# Side-chain requirements of a minibinder against a DjlA-type domain

The target was a co-chaperone DjlA N-terminal domain-containing protein from Synechococcales, and the sequence used may represent a single domain of it. Its binding site was mostly helical, combining nonpolar surface with several lysines and arginines.

Target sequence: MFTCIAMSLPMTTLEAFAAIPLAAVCCDQTFGKDEARVIREQLMGRTAFREMEPYAFGLLISGLLKRFREESWQGLIASAAPLLSPEQQEMAFALACQLIHCDRIVAPQEQQFLLVLAQQLQFTTTRAEQILEVCDLLNRDFVTDQPD

The starting design was a helical minibinder of 85 residues: GPMELLLMAYQVVLALNSEGLDEVEDVWKILKKEAEKEHKKKGDNFTDEDALKIIDRMAKSGDPIIRKYGKQFYKQFKRLMKRNQ

Predicted starting complex, target first:
């Protein structure tokens, strides 16, 4: 059966929204304490995630990670994107951008990943760059000429 | 198999905790090491129940940190065993 297994696992709107920032955090298949802390902090900023039962939230994260291992991240995003409004897709992309900046160092491959993600979500280059620019500004450290 | 299920349990426990993540990871490293040792020893005969026995010992540990998170690993692994059945 060519499509049976893929069609038997429905994706909720919450799963679809979380899939986008999670792809950015776990693109190399590593999910540990640092990734868990930042994804929790950012998702729990949204009322819908904050109101989830704790076990359900844990299953959501673990289930998405399992699907990333079984599918490409591009495949999972292709399944998720149609379940989200354009505004929700932009919210999720901005959150992915924020999660990449969580340790204040964005490697070139992480920035390139965000651009590829934006293309997968069909953002214009201009729109993607606007979102990335604001995210970069928000994550710049405030420094003075007086080091500690 | 049992090693994949252990990884899933670790991910769930990480997601459930808002603090103590260093301790969760420390306990996971112990669990993973013991499970890998048993897996190497038993090969294809390493079962979910074997992994659960390792977790059970940790859940009954004299070390309060290992015991606390061992109990969480036990709960989540057992729930995942039922879903996988």
């Amino acid at each position: 059966m060519f499509t049976c297994i893929a069609m038997s696992l429905p994706m909720t709107t919450l799963e679809a929204f979380a899939a986008i920032p999670l792809a950015a955090v776990c693109c190399d298949q590593t999910f540990g304490k640092d990734e868990a802390r930042v994804i929790r902090e950012q998702l729990m900023g949204r009322t819908a995630f904050r109101e989830m039962e704790p076990y359900a939230f844990g299953l959501l994260i673990s289930g998405l990670l399992k699907r990333f291992r079984e599918e490409s991240w591009q495949g999972l995003i292709a399944s998720a994107a149609p379940l989200l409004s354009p505004e929700q897709q932009e919210m999720a992309f901005a959150l992915a951008c924020q999660l990449i900046h969580c340790d204040r160092i964005v490697a070139p491959q992480e920035q390139q990943f965000l651009l590829v993600l934006a293309q997968q979500l069909q953002f214009t280059t201009t729109r993607a760059e606007q979102i990335l620019e604001v995210c970069d500004l928000l994550n710049r450290d405030f420094v003075t000429d007086q080091p500690d | 198999g049992p090693m994949e299920l252990l990884l899933m349990a670790y991910q769930v426990v990480l997601a459930l905790n808002s603090e103590g993540l260093d301790e969760v990871e420390d306990v996971w490293k112990i669990l993973k090491k013991e499970a890998e040792k048993e897996h190497k020893k038993k090969g294809d005969n390493f079962t979910d129940e074997d992994a659960l026995k390792i977790i059970d010992r940790m859940a009954k540990s004299g070390d309060p940190i290992i015991r606390k998170y061992g109990k969480q690993f036990y709960k989540q692994f057992k729930r995942l065993m039922k879903r996988n059945q």

All structures and binding outcomes described here were computed, and none was measured experimentally.

In the starting complex, binder helix 1 ran across the site from target Lys66, past Gly58, to Arg40. Helix 2 met target Lys33 and Arg37, while helix 4 rested on target Tyr55 and Leu59. Each design was built from, and compared with, the best one so far, termed the template. Edits and helix numbers always refer to the binder.

## Helix 1 and the following loop

With L7A, recognition of the target was predicted to deteriorate. Binder Leu7 had only grazed target Arg69, yet the alanine variant could not be placed reliably on the target. So marginal a contact did not explain the loss, and the edit was set aside.

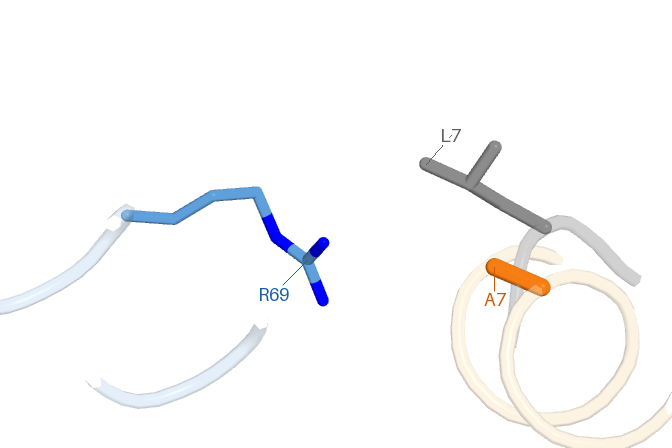
L7A beside target Arg69, with the old side chain in gray, the new one in orange and the target in blue. Throughout, dashed lines are the polar contacts of just the one model drawn; the discussion ignores those that don't recur across predictions.

Following Y10L, the modelled complex was less stable. Binder Tyr10 had lain at the edge of the interface, brushing target Phe31, Gly32 and Lys33, and no dependable pose emerged with leucine. The ring may have supported the binder's own structure, but its faint target contacts left the cause open. Tyrosine was retained.

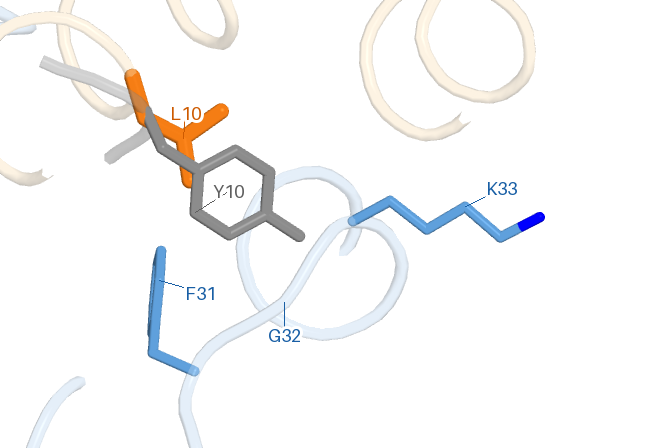
Y10L with target Phe31, Gly32 and Lys33.

The predicted effect of S18D on binding was strongly favorable. Binder Ser18, in the loop after helix 1, had scarcely reached target Arg40, whereas aspartate formed a salt bridge with it. Pairing a carboxylate with this positive side chain probably accounted for the gain. Helix 1 also adjusted: binder Met8 gained packing against target Ser62, and binder Gln11 against target Gly58 and Ile61, while binder Leu14 lost its packing with target Phe31, Gly32 and Ala36. This design became the template.

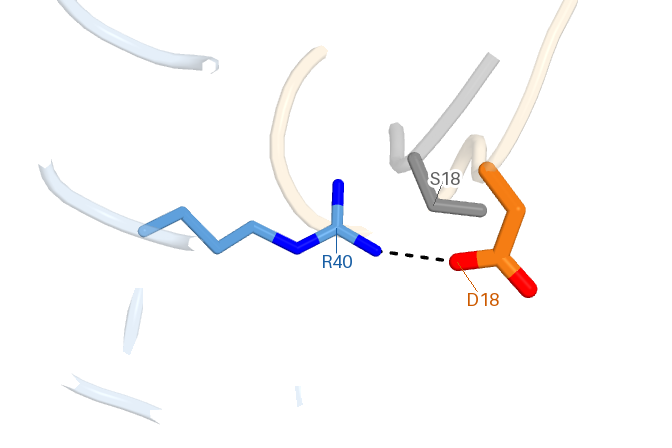
S18D with target Arg40.

## The adjoining faces of helices 1 and 4

The model suggested that R79L left affinity for the target far lower than before. Binder Arg79, on helix 4, had lain against target Tyr55, and the leucine variant had no trustworthy binding orientation. Arginine can lay its flat guanidinium group over an aromatic ring, and the shorter leucine may have been unable to replace that contact in this template.

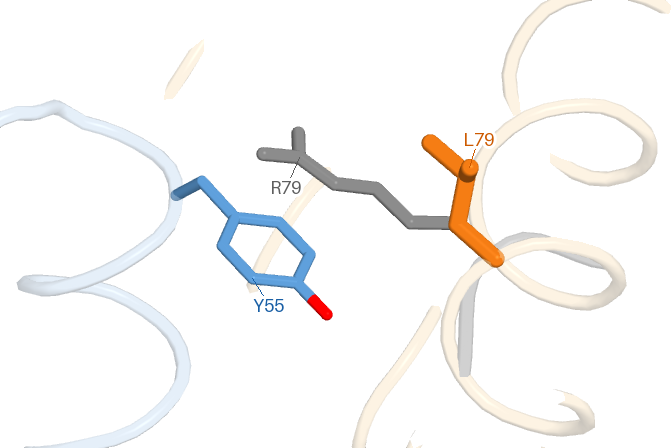
R79L with target Tyr55, the variant superimposed on the template's pose.

When V12A+E38L+R79L was made, predicted recognition of the target improved. Binder Val12 had touched target Tyr55, Gly58 and Leu59, whereas the smaller alanine touched only Gly58. Binder Leu79 now packed against both target Tyr55 and Leu59, and position 38, on helix 2, made no persistent target contact as either residue. Among other shifts, binder Gln11 lost packing with target Gly58, Ile61 and Ser62 but gained a hydrogen bond to target Arg69.

Since R79L alone had been damaging, its effect evidently depended on context. A smaller residue at position 12 may have let helix 4 settle against the target, although no design isolated V12A or E38L. All three edits joined S18D in the new template.

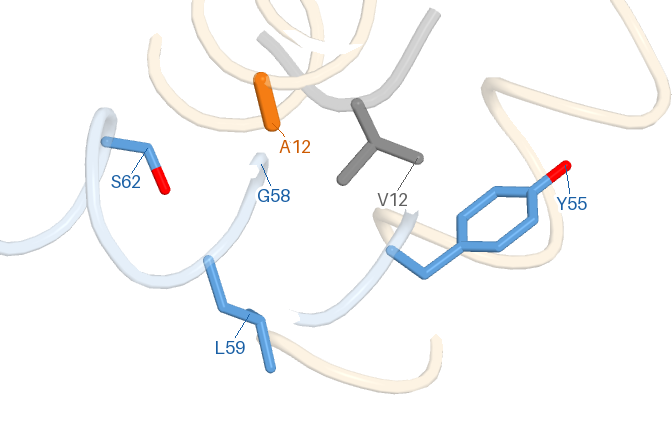
V12A with target Tyr55, Gly58, Leu59 and Ser62.

After Q11R, the complex was computed to be much less stable. Arginine preserved the packing of binder Gln11 against target Phe31 and Leu65, but replaced the hydrogen bond to target Arg69 with a nearby like charge. Binder Leu14 also lost contact with target Ala36. A neutral amide probably suited this basic surface better than another cation, and glutamine was kept.

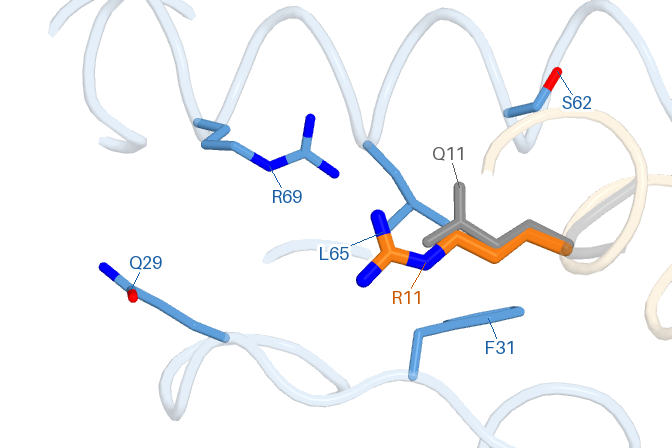
Q11R with target Phe31, Leu65 and Arg69 among its neighbors.

For A12L+Q72F+K75R, the predicted effect on binding was strongly unfavorable. The binder shifted on the target, and Leu12 met target Ser62, whereas alanine had met Gly58. On helix 4, Gln72 and Lys75 had both leaned on target Tyr55, but neither replacement held a lasting contact. Binder Glu4 also lost its salt bridge to target Arg69. Leucine may have been too large for the close approach to glycine, though the helix 4 edits could have contributed as well. The template was unchanged.

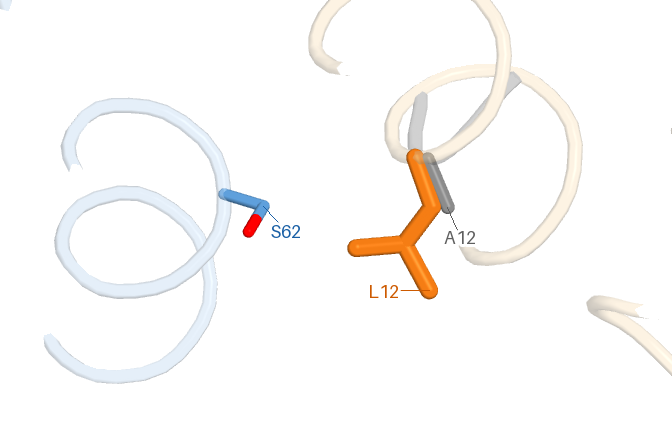
A12L with target Ser62, the earlier binder superimposed on the new pose.

## The junction of helices 1 and 2

According to the model, L21V left affinity far below that of the template. Binder Leu21, on helix 2, had nestled against target Lys33 and Arg37, whose long side chains offer nonpolar surface beneath their charged tips. Valine yielded no reliable complex. Being shorter, branched near the backbone and less suited to helices, it may have failed to cover that surface.

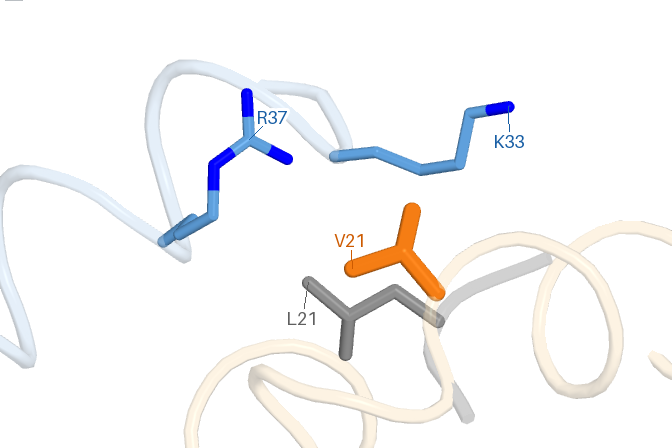
L21V with target Lys33 and Arg37, the variant overlaid on the template's pose.

With L16W in place, recognition of the target was expected to deteriorate. Binder Leu16, near the end of helix 1, had contacted target Tyr55 and made a backbone hydrogen bond to target Arg40. Tryptophan reached target Pro54 as well as Tyr55, but lacked the hydrogen bond, and binder Gln76 lost its packing against target Gly58. The bulky indole may have disturbed the local fit, and it was not carried forward.

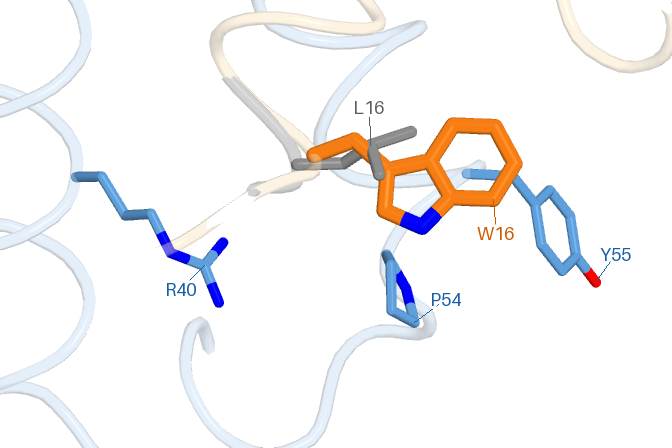
L16W with target Arg40, Pro54 and Tyr55.

Following L21W+Q72I+K75Y, the predicted complex was less stable. Binder Trp21 still covered target Lys33 and Arg37, and binder Tyr75 still met target Tyr55, but Ile72 only skimmed that ring. Elsewhere, binder Asp18 lost its packing with target Arg40, binder Glu25 its salt bridge to target Lys33, and binder Gln76 its hydrogen bond to the backbone of target Tyr55. These losses may explain the decline, which could not be assigned to a single edit. The template stood.

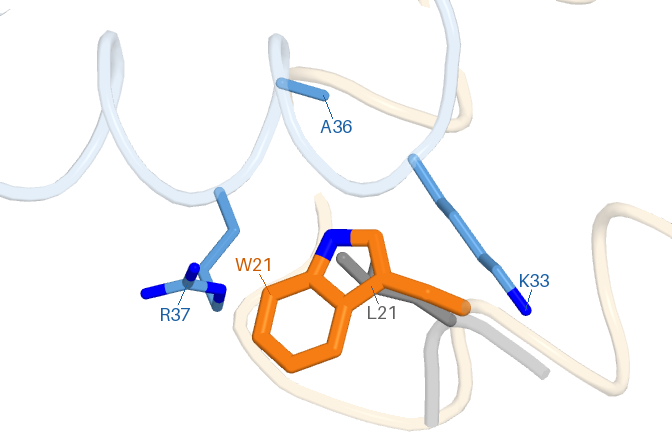
L21W with target Lys33, Ala36 and Arg37.

## The middle of helix 1

The computed effect of M8Q+Q11K+L21Q on binding was highly unfavorable, and the binder's placement became uncertain. In the template, binder Met8 had rested on target Ser62 and Lys66, binder Gln11 had bonded to target Arg69, and binder Leu21 had covered target Lys33 and Arg37. The edits made two nonpolar side chains polar and put a positive charge at position 11. The result agreed with Q11R and L21V, without showing which edit mattered most.

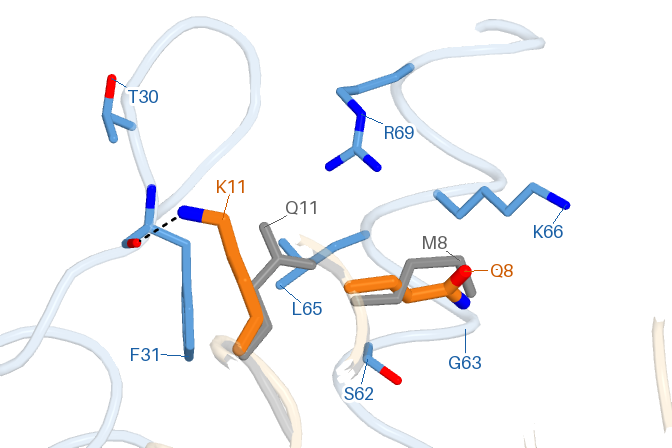
Q11K and M8Q with target Phe31, Ser62, Leu65, Lys66 and Arg69.

The model indicated that A12K+L14V+R83H left affinity much lower than before, with no convincing pose to inspect. A long, charged lysine replaced the alanine facing target Gly58. Valine shortened binder Leu14, which had spanned target Phe31, Gly32, Lys33 and Ala36, and histidine replaced the helix 4 arginine lying on target Leu59. Crowding at position 12 and lost packing at the other sites were both plausible causes, and none of the edits was kept.

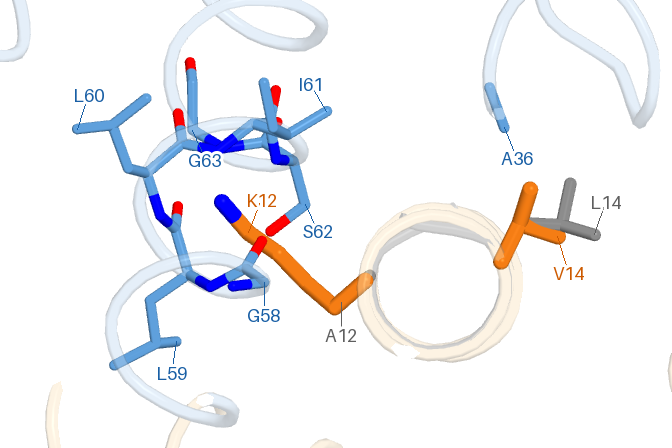
A12K and L14V overlaid on the template's pose, with target Ala36 and Gly58 through Gly63.

## The end of helix 1 and the polar contacts

When L16I+E25A+L80M was made, predicted recognition continued essentially unaltered. Binder Ile16 kept the backbone hydrogen bond to target Arg40 and the contact with Tyr55, adding Pro54. On helix 2, Ala25 still touched target Lys33 but could not form glutamate's salt bridge, and on helix 4, Met80 took over leucine's contact with target Leu59. Binder Leu14 and Arg83 lost packing with target Ala36 and Leu59, respectively. The changes were either minor or mutually offsetting, and the template was retained.

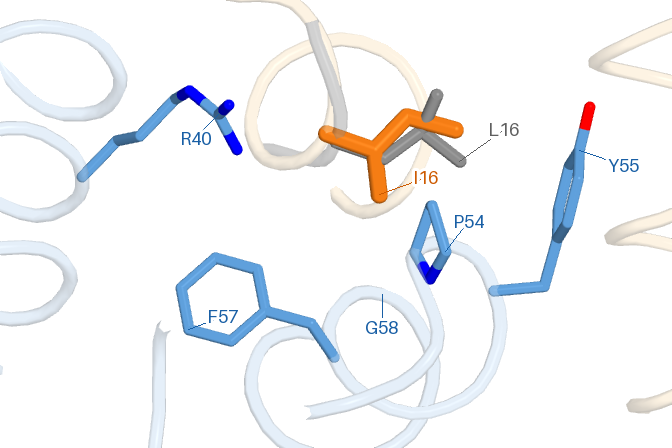
L16I with target Arg40, Pro54, Tyr55, Phe57 and Gly58.

After A15L+L16M+L80R, the modelled complex was far less stable. Binder Ala15 had fitted against target Phe57 and Ile61. Leucine kept the backbone hydrogen bond to target Arg40 but left Phe57, spreading over Phe31, Ala36, Ile61 and Ser62. Binder Met16 lay across target Tyr55, Gly58 and Leu59 without bonding to Arg40, while binder Arg80 gave up target Leu59 for a glancing contact with Ser62. The salt bridge from binder Glu4 to target Arg69 also disappeared. Bulk at position 15 may have unseated helix 1, although the charge at position 80 was another candidate.

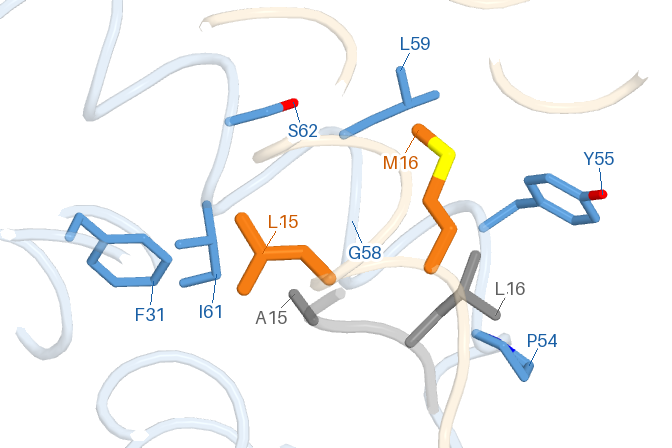
A15L and L16M with target Phe31, Tyr55, Gly58, Leu59, Ile61 and Ser62.

For L16V, the predicted effect on binding was roughly null. Valine made only slight contact with target Arg40, Pro54 and Gly58, giving up leucine's packing against Tyr55 and its backbone hydrogen bond. Hydrogen bonds from binder Ala15 to target Arg40 and from binder Gln76 to target Tyr55 were also lost. The contacts did not explain why this cost so little, and leucine remained in the template.

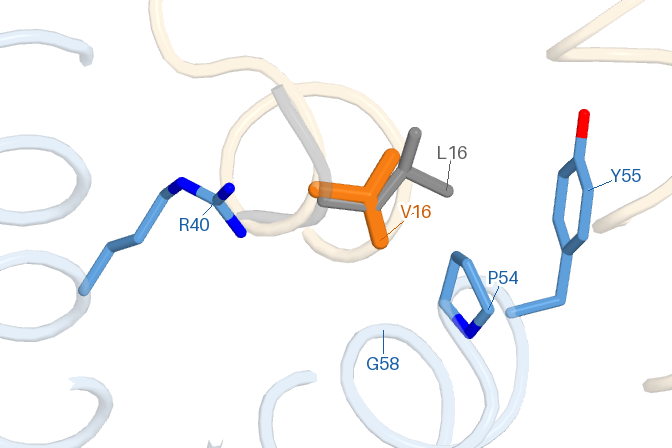
L16V with target Arg40, Pro54, Tyr55 and Gly58.

The model suggested that L7E+L16F+Q76M left affinity about where it was. Binder Glu7 made no stable contact where leucine had grazed target Arg69. Binder Met76 lay on target Leu59 in place of glutamine's contacts with Tyr55 and Gly58, while binder Leu79 lost target Leu59 and binder Gln11 lost its bond to target Arg69. Binder Phe16, like tryptophan, met target Pro54 and Tyr55 without bonding to Arg40, so tryptophan's penalty more likely reflected its size than the missing bond. The design did not replace the template.

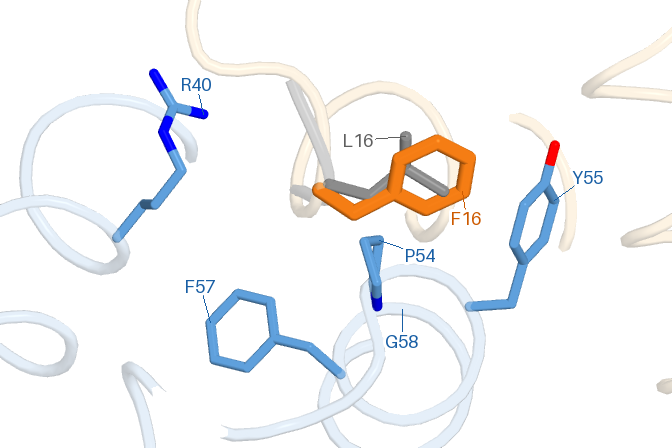
L16F with target Arg40, Pro54, Tyr55, Phe57 and Gly58.

With Q11R+D22E+E25V, recognition was predicted to deteriorate sharply. On helix 2, Glu22 preserved aspartate's salt bridge to target Lys33 and added packing, whereas Val25 kept only the packing with that lysine. Binder Arg11 still lay on target Phe31 and Leu65 but made no hydrogen bond to Arg69, and binder Leu14 again lost target Ala36. Because Q11R alone had caused a large decline in the same template, it was probably sufficient to explain this one.

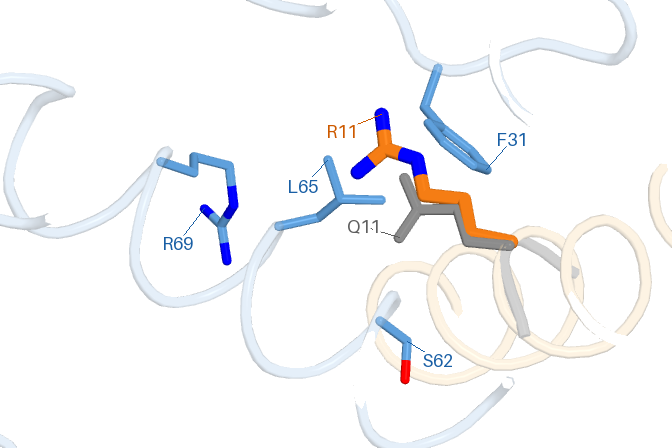
Q11R with target Phe31, Ser62, Leu65 and Arg69.

## The interface as a whole

The best design of the series carried V12A+S18D+E38L+R79L. It was predicted to bind far better than the starting design, and its interface was modelled with confidence.

Final sequence: GPMELLLMAYQAVLALNDEGLDEVEDVWKILKKEAEKLHKKKGDNFTDEDALKIIDRMAKSGDPIIRKYGKQFYKQFKLLMKRNQ

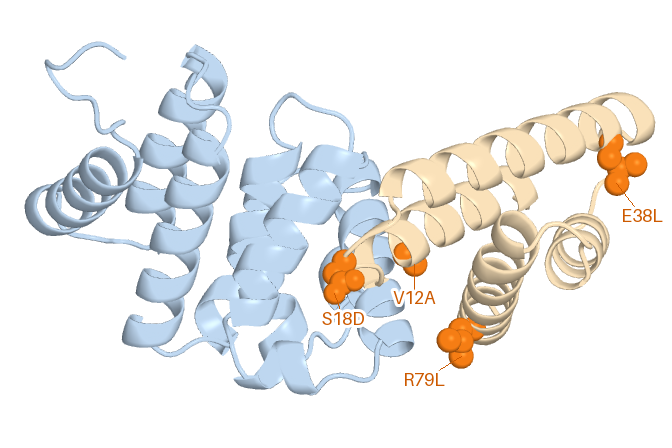
The final complex, with the target in pale blue, the binder in pale orange and the side chains changed by V12A+S18D+E38L+R79L as orange spheres.

The predictions favored a binder that complemented the target's positive charges. Aspartate at position 18, beside target Arg40, gave the only gain traceable to a single edit, although its salt bridge had become a packing contact in the final complex. Binder Glu4 paired with target Lys66 and Arg69, and binder Asp22 and Glu25 with target Lys33, though the Glu25 bridge was dispensable in one combination. Position 11 was best left as neutral glutamine, since every design with a cation there fared far worse.

Packing called for side chains matched to the available space. The predictions favored alanine at position 12, over target Gly58, and at position 15, against target Phe57 and Ile61. Enlarging either went with large losses, though always alongside other edits. Binder Leu21 was favored against target Lys33 and Arg37, with Met8 and Leu14 providing further packing from helix 1. Helix 4 covered target Tyr55 and Leu59 through binder Gln72, Lys75, Gln76, Leu79, Leu80 and Arg83, with Leu79 favored only in the company of V12A+E38L. Position 16 tolerated several nonpolar residues. The predictions argued against tryptophan there, against shortening binder Leu21, and against assuming that peripheral binder residues such as Leu7 and Tyr10 could be replaced freely.